# Designing an antibody Fv against a YCII-related protein

The target was a YCII-related domain-containing protein from Alteromonas.

Target sequence: MSEQQFLGYSRERLPDESPFDLATDGLCCLVMTLDAVKANTLNEMHNTDAFISGMVIVTSGECSNVQMAGPFDSLDEAFEYARIEHGAIRFQSKPEFI

Starting heavy chain (HC) and light chain (LC), each numbered sequentially: VH: QVQLQESGPGLVKPSETLSLTCTVSGGSISSNFTSWGWIRQPPGKGLEWIGSIYYDGKTKYNPSLKSRVTISVDTSKNQFSLKMNSMTAADTAVYYCARDLGNEGSSFYLINQISFAYWGQGTLVTVSS VL: QSALTQPPSVSGAPGQRVAISCTGSSANGRRLKFVHWYQQLPRTAPKLLIYGNKKRPSGVPDRFSGSQSGTSASLVITGLQPEDEADYFCQSYEWRRGAWVFGTGTKVTVL

Backbone model:
């Protein structure tokens, strides 16, 4: 299984969507840009100051075991991470071709 | 309390293969969300990460060494091992095994939140003709 | 070539404050997100001193503190003690290479 086939995709999270709500439509990762509230929440949760508004996180994994990676400095970096680490080979809301 | 002890030969001939073993006590090598690493330090020099083996069996290696390094685990002996091929004088160093706590017992959400919290004493490996 | 750059040495008298910088040599404007620090006393294994930028493991005195800002991180030792004379290494994870990267090391000398 080494041919160039679609392994998955990543997309930016919709505003009303949970960062942990991974669809089964080949979605590997969900990418979320942090606002100040979310950044502060993550800093408090993990006793750190590494998260800043405007940074990006990637959520990935299976429905019952979602993992987070980050923070990243930009959407481009986060999508690059998703491509390299999870095989997400394109950015879109859902796959559009067969 | 987790303890690590390196064992293996202190002298290796050029071009031969180094084989080191780290014995883990006071904890299971199969602990979730941890990894086990090998780090080396040439005399008078800095630290160089060689590679790690993760609880799920995945390995990661320093790209500069990847072609000649293999890390494996033996869960029945609670040990993990390093093999490094084609040794040269430049590979003379103190070799450490270490436990990377990662996200053990905490969130799965942050990469690299914790690192090598437990270290062995180190073993000097000299590569000499 | 992903080394973290540290000054080769710093020194201070007992009771003084010293600071050790850690900067990414291949950082093309990217932030250091999580930096760890190790203390290595002469002829011993490294010991985790600071993790996750600023957290201290149990048993590490509060005169050791860490911070991260932009593309650099800093370890500060206040109230310098003779037993703090050691080598200090920073460390971070380079996800693009899947690799842990150590700093070049700093020798702290207590005068």
């Amino acid at each position: 299984m080494s041919e160039q086939q679609f392994l998955g995709y990543s997309r930016e999270r919709l505003p009303d969507e949970s960062p942990f709500d991974l669809a089964t439509d080949g979605l590997c990762c969900l990418v979320m840009t942090l606002d100040a509230v979310k950044a502060n929440t993550l800093n408090e949760m993990h006793n750190t100051d590494a998260f800043i508004s405007g940074m990006v996180i990637v959520t990935s994994g299976e429905c019952s075991n979602v993992q987070m990676a980050g923070p990243f400095d930009s959407l481009d970096e986060a999508f690059e991470y998703a491509r390299i680490e999870h095989g997400a080979i394109r950015f879109q809301s859902k796959p559009e071709f067969i | 309390q987790v303890q690590l002890q390196e064992s293996g030969p202190g002298l290796v001939k050029p071009s031969e293969t180094l084989s080191l073993t780290c014995t883990v006590s006071g904890g299971s090598i199969s602990s979730n969300f941890t990894s086990w690493g090998w780090i080396r330090q040439p005399p008078g020099k800095g630290l160089e990460w060689i590679g790690s083996i993760y609880y799920d069996g995945k390995t990661k290696y320093n790209p500069s060494l990847k072609s000649r390094v293999t890390i494996s685990v033996d869960t029945s002996k609670n040990q993990f091992s390093l093999k490094m091929n084609s040794m040269t004088a430049a590979d003379t160093a103190v070799y450490y095994c270490a436990r990377d706590l990662g996200n053990e017992g905490s969130s799965f959400y942050l990469i690299n939140q914790i690192s090598f919290a437990y270290w062995g004493q180190g073993t000097l490996v000299t590569v000499s003709s | 070539q992903s080394a973290l750059t540290q000054p080769p040495s710093v020194s201070g008298a007992p009771g003084q404050r010293v600071a050790i910088s850690c900067t990414g040599s291949s950082a093309n404007g990217r932030r250091l997100k999580f930096v760890h620090w190790y203390q290595q006393l002469p002829r011993t294994a490294p010991k985790l001193l600071i993790y996750g930028n600023k957290k201290r493991p149990s048993g590490v005195p509060d005169r050791f503190s860490g911070s991260q800002s932009g593309t650099s991180a800093s370890l500060v030792i206040t109230g310098l003690q003779p037993e703090d004379e050691a080598d200090y290494f920073c460390q971070s994870y380079e996800w693009r290479r899947g690799a842990w990267v150590f700093g070049t090391g700093t020798k702290v000398t207590v005068l």

Nothing was assayed; all structures and all effects on binding are model predictions.

## The rim near target H46 and D49

The first variant changed LC R to M at position 31 and LC N to Y at position 53. It was predicted to bind about as well as the starting design, which remained the template, the best design so far. LC R31 had lain against target M55 and D73, whereas methionine found no lasting partner, and LC R96 lost its salt bridge to target E77. The longer LC Y53 hydrogen-bonded to target D49, which asparagine had only grazed. Gains and losses may have cancelled.

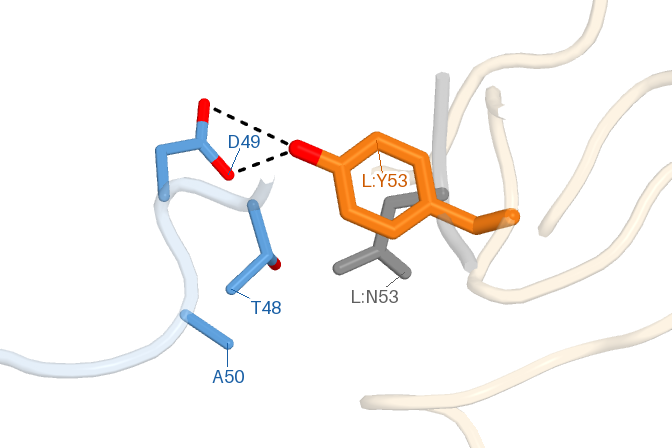
LC N to Y at position 53 near target T48, D49 and A50, with the old side chain gray, the new one orange and target residues blue. In every panel, a dashed line is a polar contact in that particular model; the text follows the consensus of the predictions, so the two can differ.

HC Q to R at position 113, in CDR-H3, tightened the predicted hold on the target. Glutamine had hardly reached target H46, but arginine rested against this helical residue and hydrogen-bonded to its backbone. Its long side chain and hydrogen-bond donors probably suited an exposed carbonyl. HC Y55 also gained a hydrogen bond to target N65. This variant became the template.

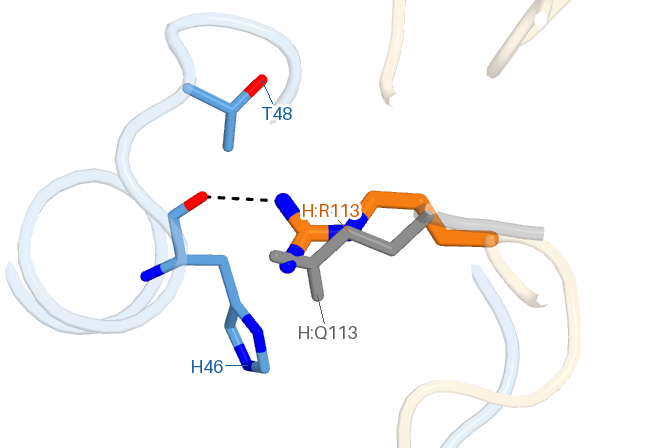
HC Q to R at position 113, with target H46 and T48.

## The LC loops and the target's Q67–A69 strand

LC Y to Q at position 93, in CDR-L3, sharply weakened predicted affinity and was discarded. The tyrosine had only brushed target E85, so its contacts do not explain the loss, and the variant could not be placed reliably on the target. Perhaps a flexible, polar side chain supported the loop poorly.

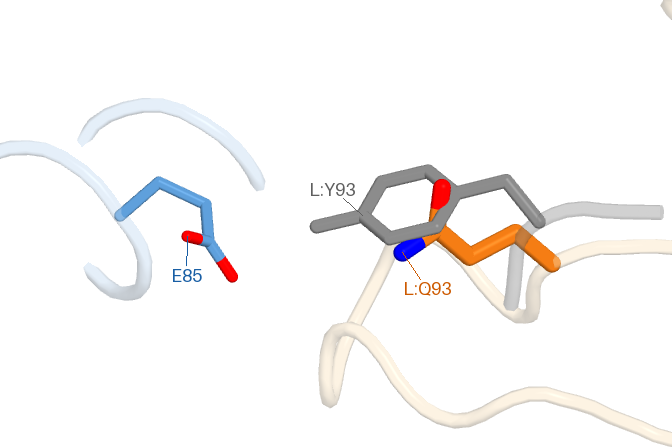
LC Y to Q at position 93, with target E85.

With HC I to M at position 111 and LC F to T at position 34, modelled binding deteriorated greatly, and the template stayed. HC I111 had lain against target Q67 and paired its backbone with target M68; the methionine met target A50 instead. LC F34 had covered target A50, F51 and P71, a nonpolar patch that the small threonine no longer held. Either loss could have been responsible.

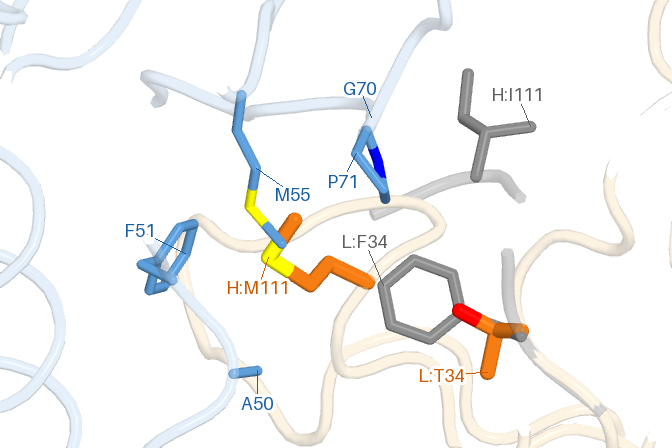
HC I to M at position 111 and LC F to T at position 34 near target A50, F51 and P71, with the old binder laid onto the new pose.

The computed effect of HC Y to F at position 109 with HC L to F at position 110 was a reduction in binding, so neither was kept. HC Y109 had made backbone hydrogen bonds with target V66 and M68, and phenylalanine retained only the M68 pairing. HC F110 kept leucine's contacts with target H46, F51 and M68 and added A69. The extra bulk may have nudged the loop out of alignment with the strand.

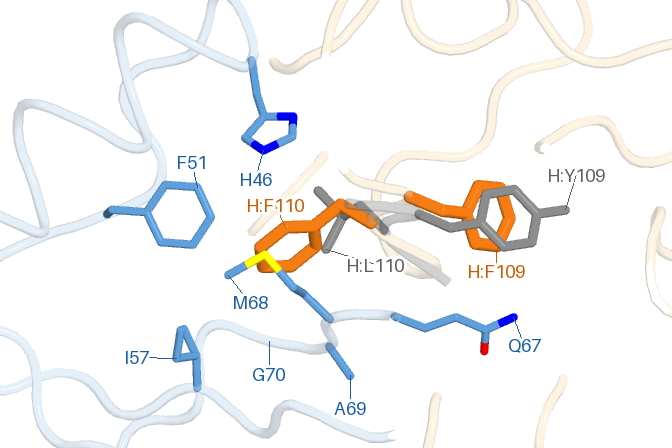
HC Y to F at position 109 and L to F at position 110, with target H46, F51, Q67, M68 and A69.

HC Y to T at position 55 and LC R to K at position 31 were predicted to make the Fv bind far worse, and were dropped. HC Y55, in CDR-H2, had hydrogen-bonded to target N65 and Q67, which threonine seemed too short to reach. LC K31 kept the positive charge but lost arginine's salt bridge to target D73. Since the earlier methionine there had been tolerated in its pair, the tyrosine was the likelier cause.

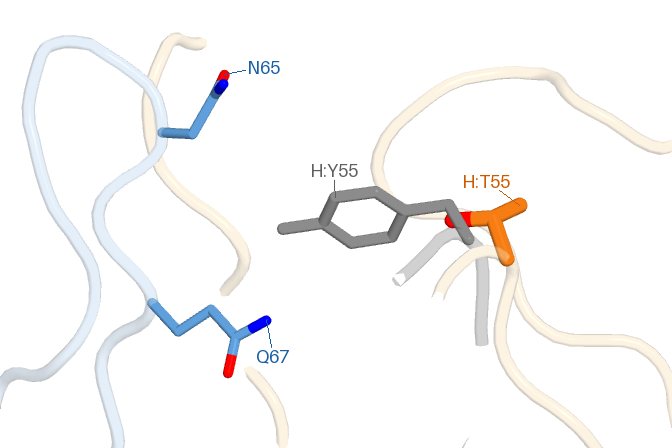
HC Y to T at position 55, with target N65 and Q67.

HC I to Y at position 111 with HC N to I at position 112 loosened the modelled hold, leaving the template in place. The bulky tyrosine only skimmed target M68, losing the backbone pairing. HC N112 had touched target A69 and hydrogen-bonded to the backbone of G70; isoleucine cannot donate that side-chain bond and made no persistent contact.

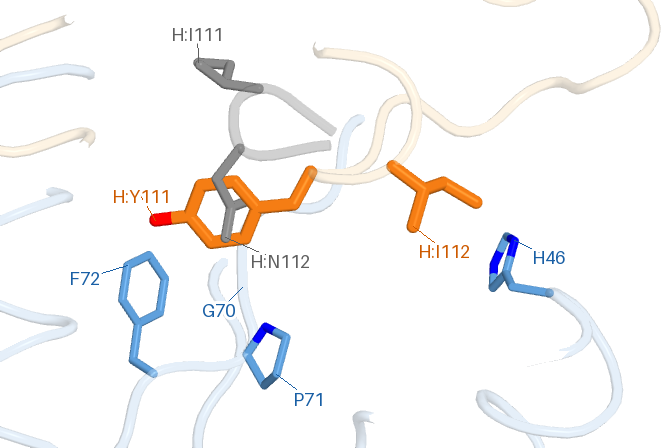
HC I to Y at position 111 and N to I at position 112 near target G70, P71 and F72, with the old binder laid onto the new pose.

## Target F72 and Y81, and the S64–V66 loop

HC F to L at position 33 and HC N to F at position 112 improved predicted affinity, giving a new template. HC L33, in CDR-H1, touched target N65 just as phenylalanine had. HC F112 gave up the hydrogen bond to target G70 but extended across A69 and G70 to F72 and Y81. Seating a ring against these aromatic residues plausibly drove the gain, although the two mutations were not separated.

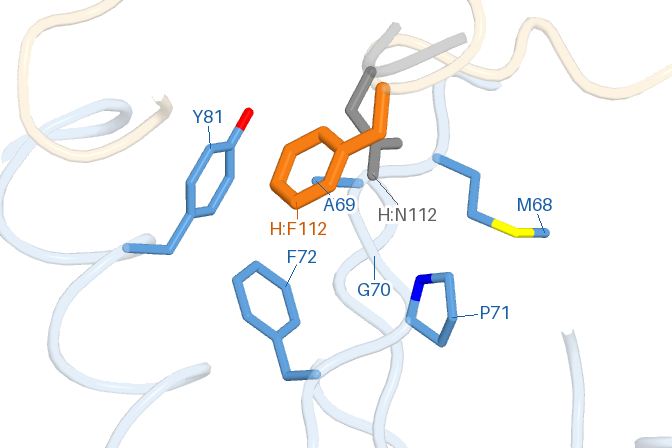
HC N to F at position 112, with target A69, G70, F72 and Y81.

With HC L to R at position 33 and LC Y to V at position 93, computed binding improved over the template, and both were carried forward. HC R33 left target N65 and only grazed S64 and V66, while LC V93 lost tyrosine's faint contact with target E85. These contacts do not account for the gain. LC position 93 evidently did not need a ring, and compact, nonpolar valine may have supported the loop better than glutamine had.

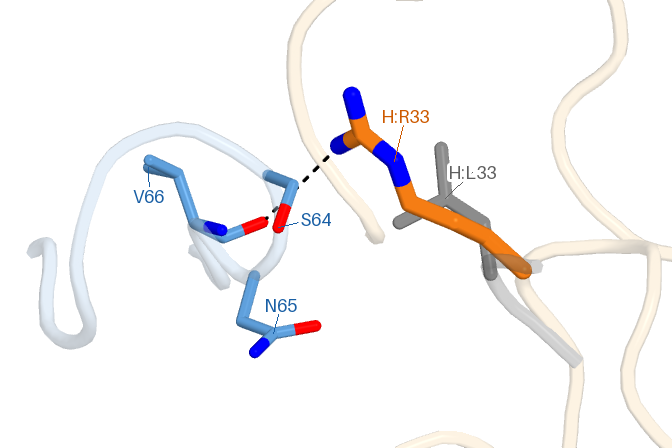
HC L to R at position 33, with target S64, N65 and V66.

## The surfaces around target F51

The predicted effect of HC L to H at position 110 with LC K to I at position 55 was a large reduction in binding, and the template stood. The more polar histidine kept leucine's contacts with target F51 and M68 but lost H46. LC I55 still touched target N47 but could not supply lysine's hydrogen bond. Nearby, the HC S106 bond to target H46 and the LC K54 salt bridge to target D49 also disappeared.

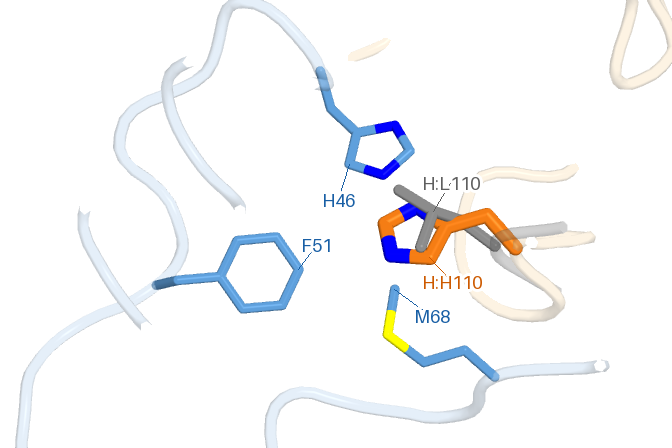
HC L to H at position 110, with target H46, F51 and M68.

HC L to I at position 110 and HC I to L at position 111 made essentially no difference to predicted binding and were not adopted. HC I110 kept target H46 and F51 but lost M68. HC L111 touched target M68 in place of A69, preserving the Q67 contact and the backbone pairing. Exchanging these isomers conserved size and hydrophobicity, probably why it was tolerated.

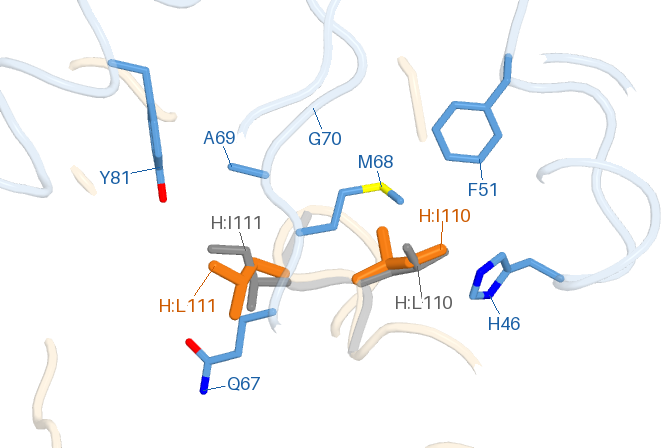
HC L to I at position 110 and I to L at position 111, with target H46, F51, Q67, M68 and A69.

LC R to G at position 31 and LC F to T at position 34, both in CDR-L1, left the computed hold much looser and were set aside. In this template LC R31 only grazed target D73, as did glycine. LC T34 scarcely reached target A50 and P71, where the ring had rested. The missing ring was the more visible loss, though glycine may also have made the loop more flexible.

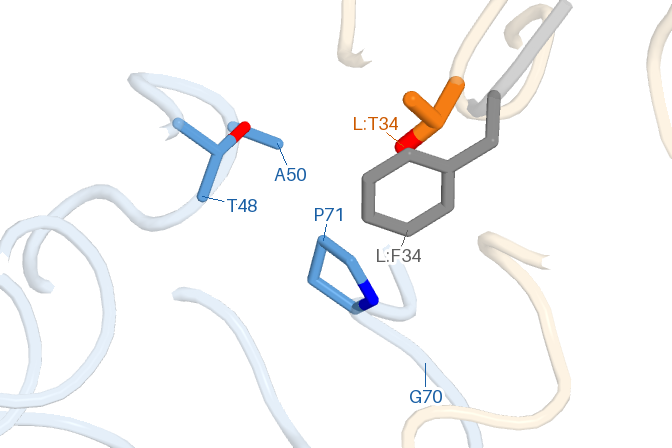
LC F to T at position 34, with target A50, G70 and P71.

## Along the strand and its flanks

HC R to F at position 33, restoring the starting residue, weakened predicted affinity, so arginine stayed. Phenylalanine regained the contact with target N65, whereas arginine had only skirted S64 and V66. This lone mutation showed a preference for arginine that direct contacts do not explain. Its positive charge may have suited this acidic target.

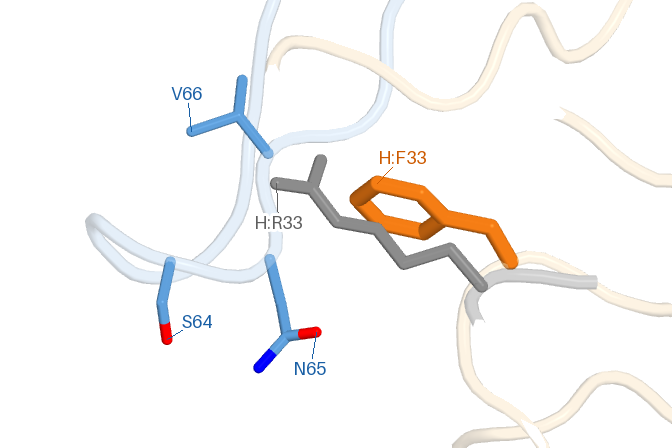
HC R to F at position 33, with target S64, N65 and V66.

With HC S to Y at position 106 and HC F to N at position 112, modelled binding fell steeply, and both were rejected. No trustworthy bound structure emerged. The mutations replaced the small serine that had hydrogen-bonded to target H46 and the ring that had spanned target A69, G70, F72 and Y81. Crowding at the first site or lost packing at the second could have contributed.

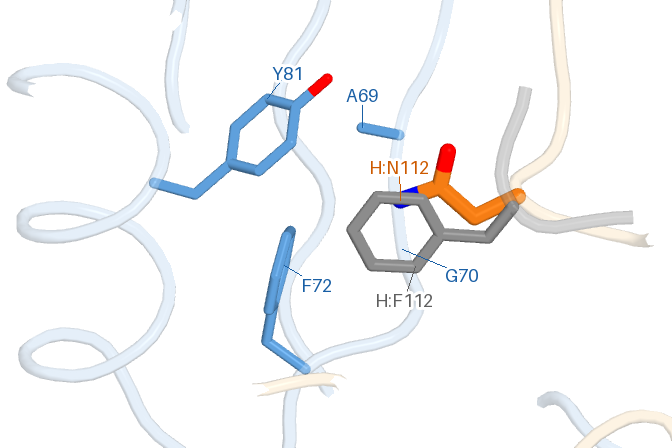
HC F to N at position 112, with target A69, G70, F72 and Y81.

The computed effect of HC S to T at position 107 was neutral, and the template was unchanged. Both residues made only glancing contact with target M45 and V66, so the added methyl group apparently had little to gain or disturb.

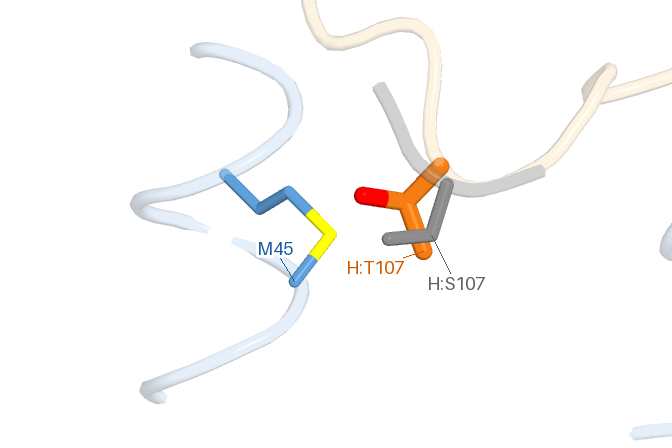
HC S to T at position 107, with target M45.

HC Y to F at position 109 with LC F to G at position 34 was predicted to make the Fv bind far worse, and was not kept. HC F109 lost the backbone pairing with target V66 and M68 and lay instead among F51, I57, M68, A69 and G70. LC G34, lacking a side chain, lost target A50 and P71, and HC R113 lost its bond to target H46. The new hydrophobic contacts probably reflected a displaced binder.

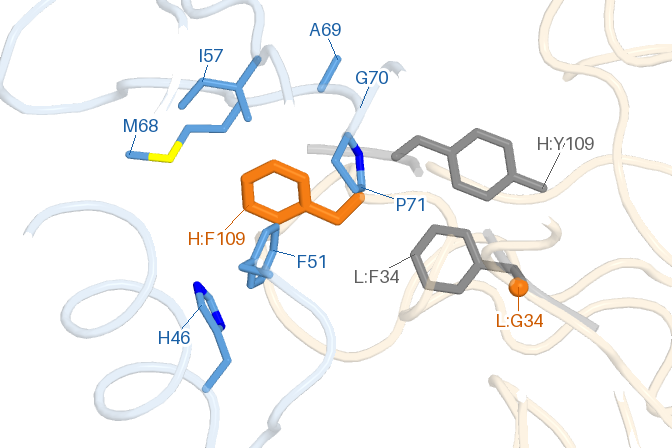
HC Y to F at position 109 and LC F to G at position 34 near target F51, I57, M68 and P71, with the old binder laid onto the new pose.

HC D to S at position 56 and HC L to A at position 110 left the predicted hold far looser and were discarded. Serine preserved aspartate's hydrogen bond to target Q67. Alanine kept only target M68, losing H46 and F51, and the bonds from HC S106 and HC R113 to target H46 vanished too. An underfilled site at HC position 110 was the likelier cause.

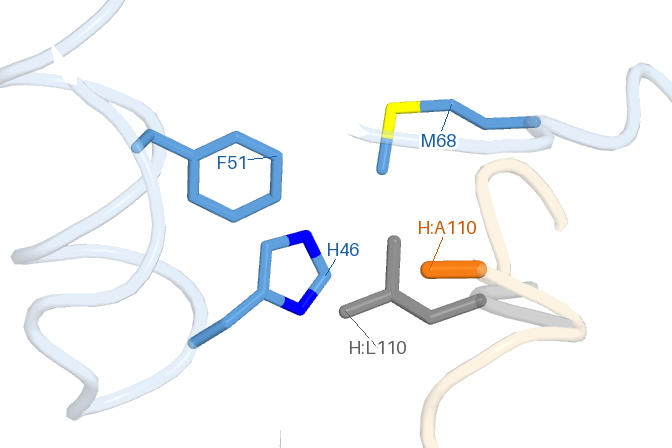
HC L to A at position 110, with target H46, F51 and M68.

## What the predictions favor

The best design was the template carrying HC R33, HC F112, HC R113 and LC V93. It was predicted to bind far better than the start, with a confidently modelled interface.

Final sequences: VH: QVQLQESGPGLVKPSETLSLTCTVSGGSISSNRTSWGWIRQPPGKGLEWIGSIYYDGKTKYNPSLKSRVTISVDTSKNQFSLKMNSMTAADTAVYYCARDLGNEGSSFYLIFRISFAYWGQGTLVTVSS VL: QSALTQPPSVSGAPGQRVAISCTGSSANGRRLKFVHWYQQLPRTAPKLLIYGNKKRPSGVPDRFSGSQSGTSASLVITGLQPEDEADYFCQSVEWRRGAWVFGTGTKVTVL

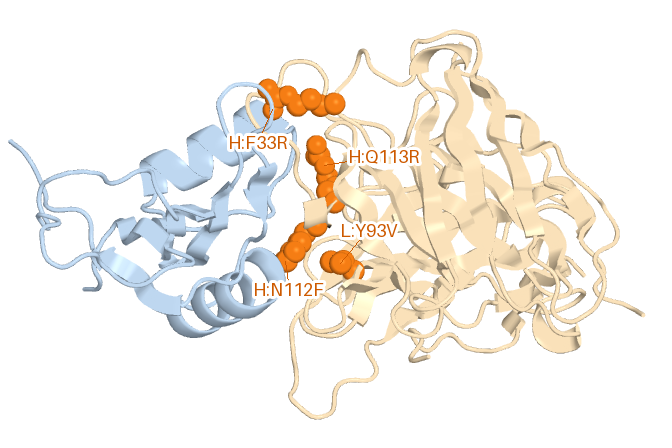
The final complex, with the target pale blue, the binder pale orange and side chains that differ from the start as orange spheres.

The predictions favored a CDR-H3 lying along the target strand, with the backbones of HC Y109 and HC I111 paired to target V66 and M68. Medium-sized aliphatic side chains suited HC positions 110 and 111, the first meeting target H46, F51 and M68. Aromatic rings were favored at HC position 112, against target F72 and Y81, and at LC position 34, against target A50 and P71. HC F108 and LC W95, never mutated, added packing against target L42 and Y81, respectively.

Around this core, the models favored polar side chains within reach of a partner: HC R113 and HC S106 at target H46, HC Y55 and HC D56 near target N65 and Q67, and LC K55 at target N47. HC K60, LC K54 and LC R96 formed salt bridges with target E85, D49 and E80, respectively. Arginine was preferred to phenylalanine at HC position 33 despite little contact.

The predictions argued against glutamine at LC position 93. From paired mutations, and so less certainly, they also argued against shrinking LC F34 or HC Y55, placing small, polar or aromatic residues at HC position 110, and any change that pulled CDR-H3 out of its backbone pairing with the target.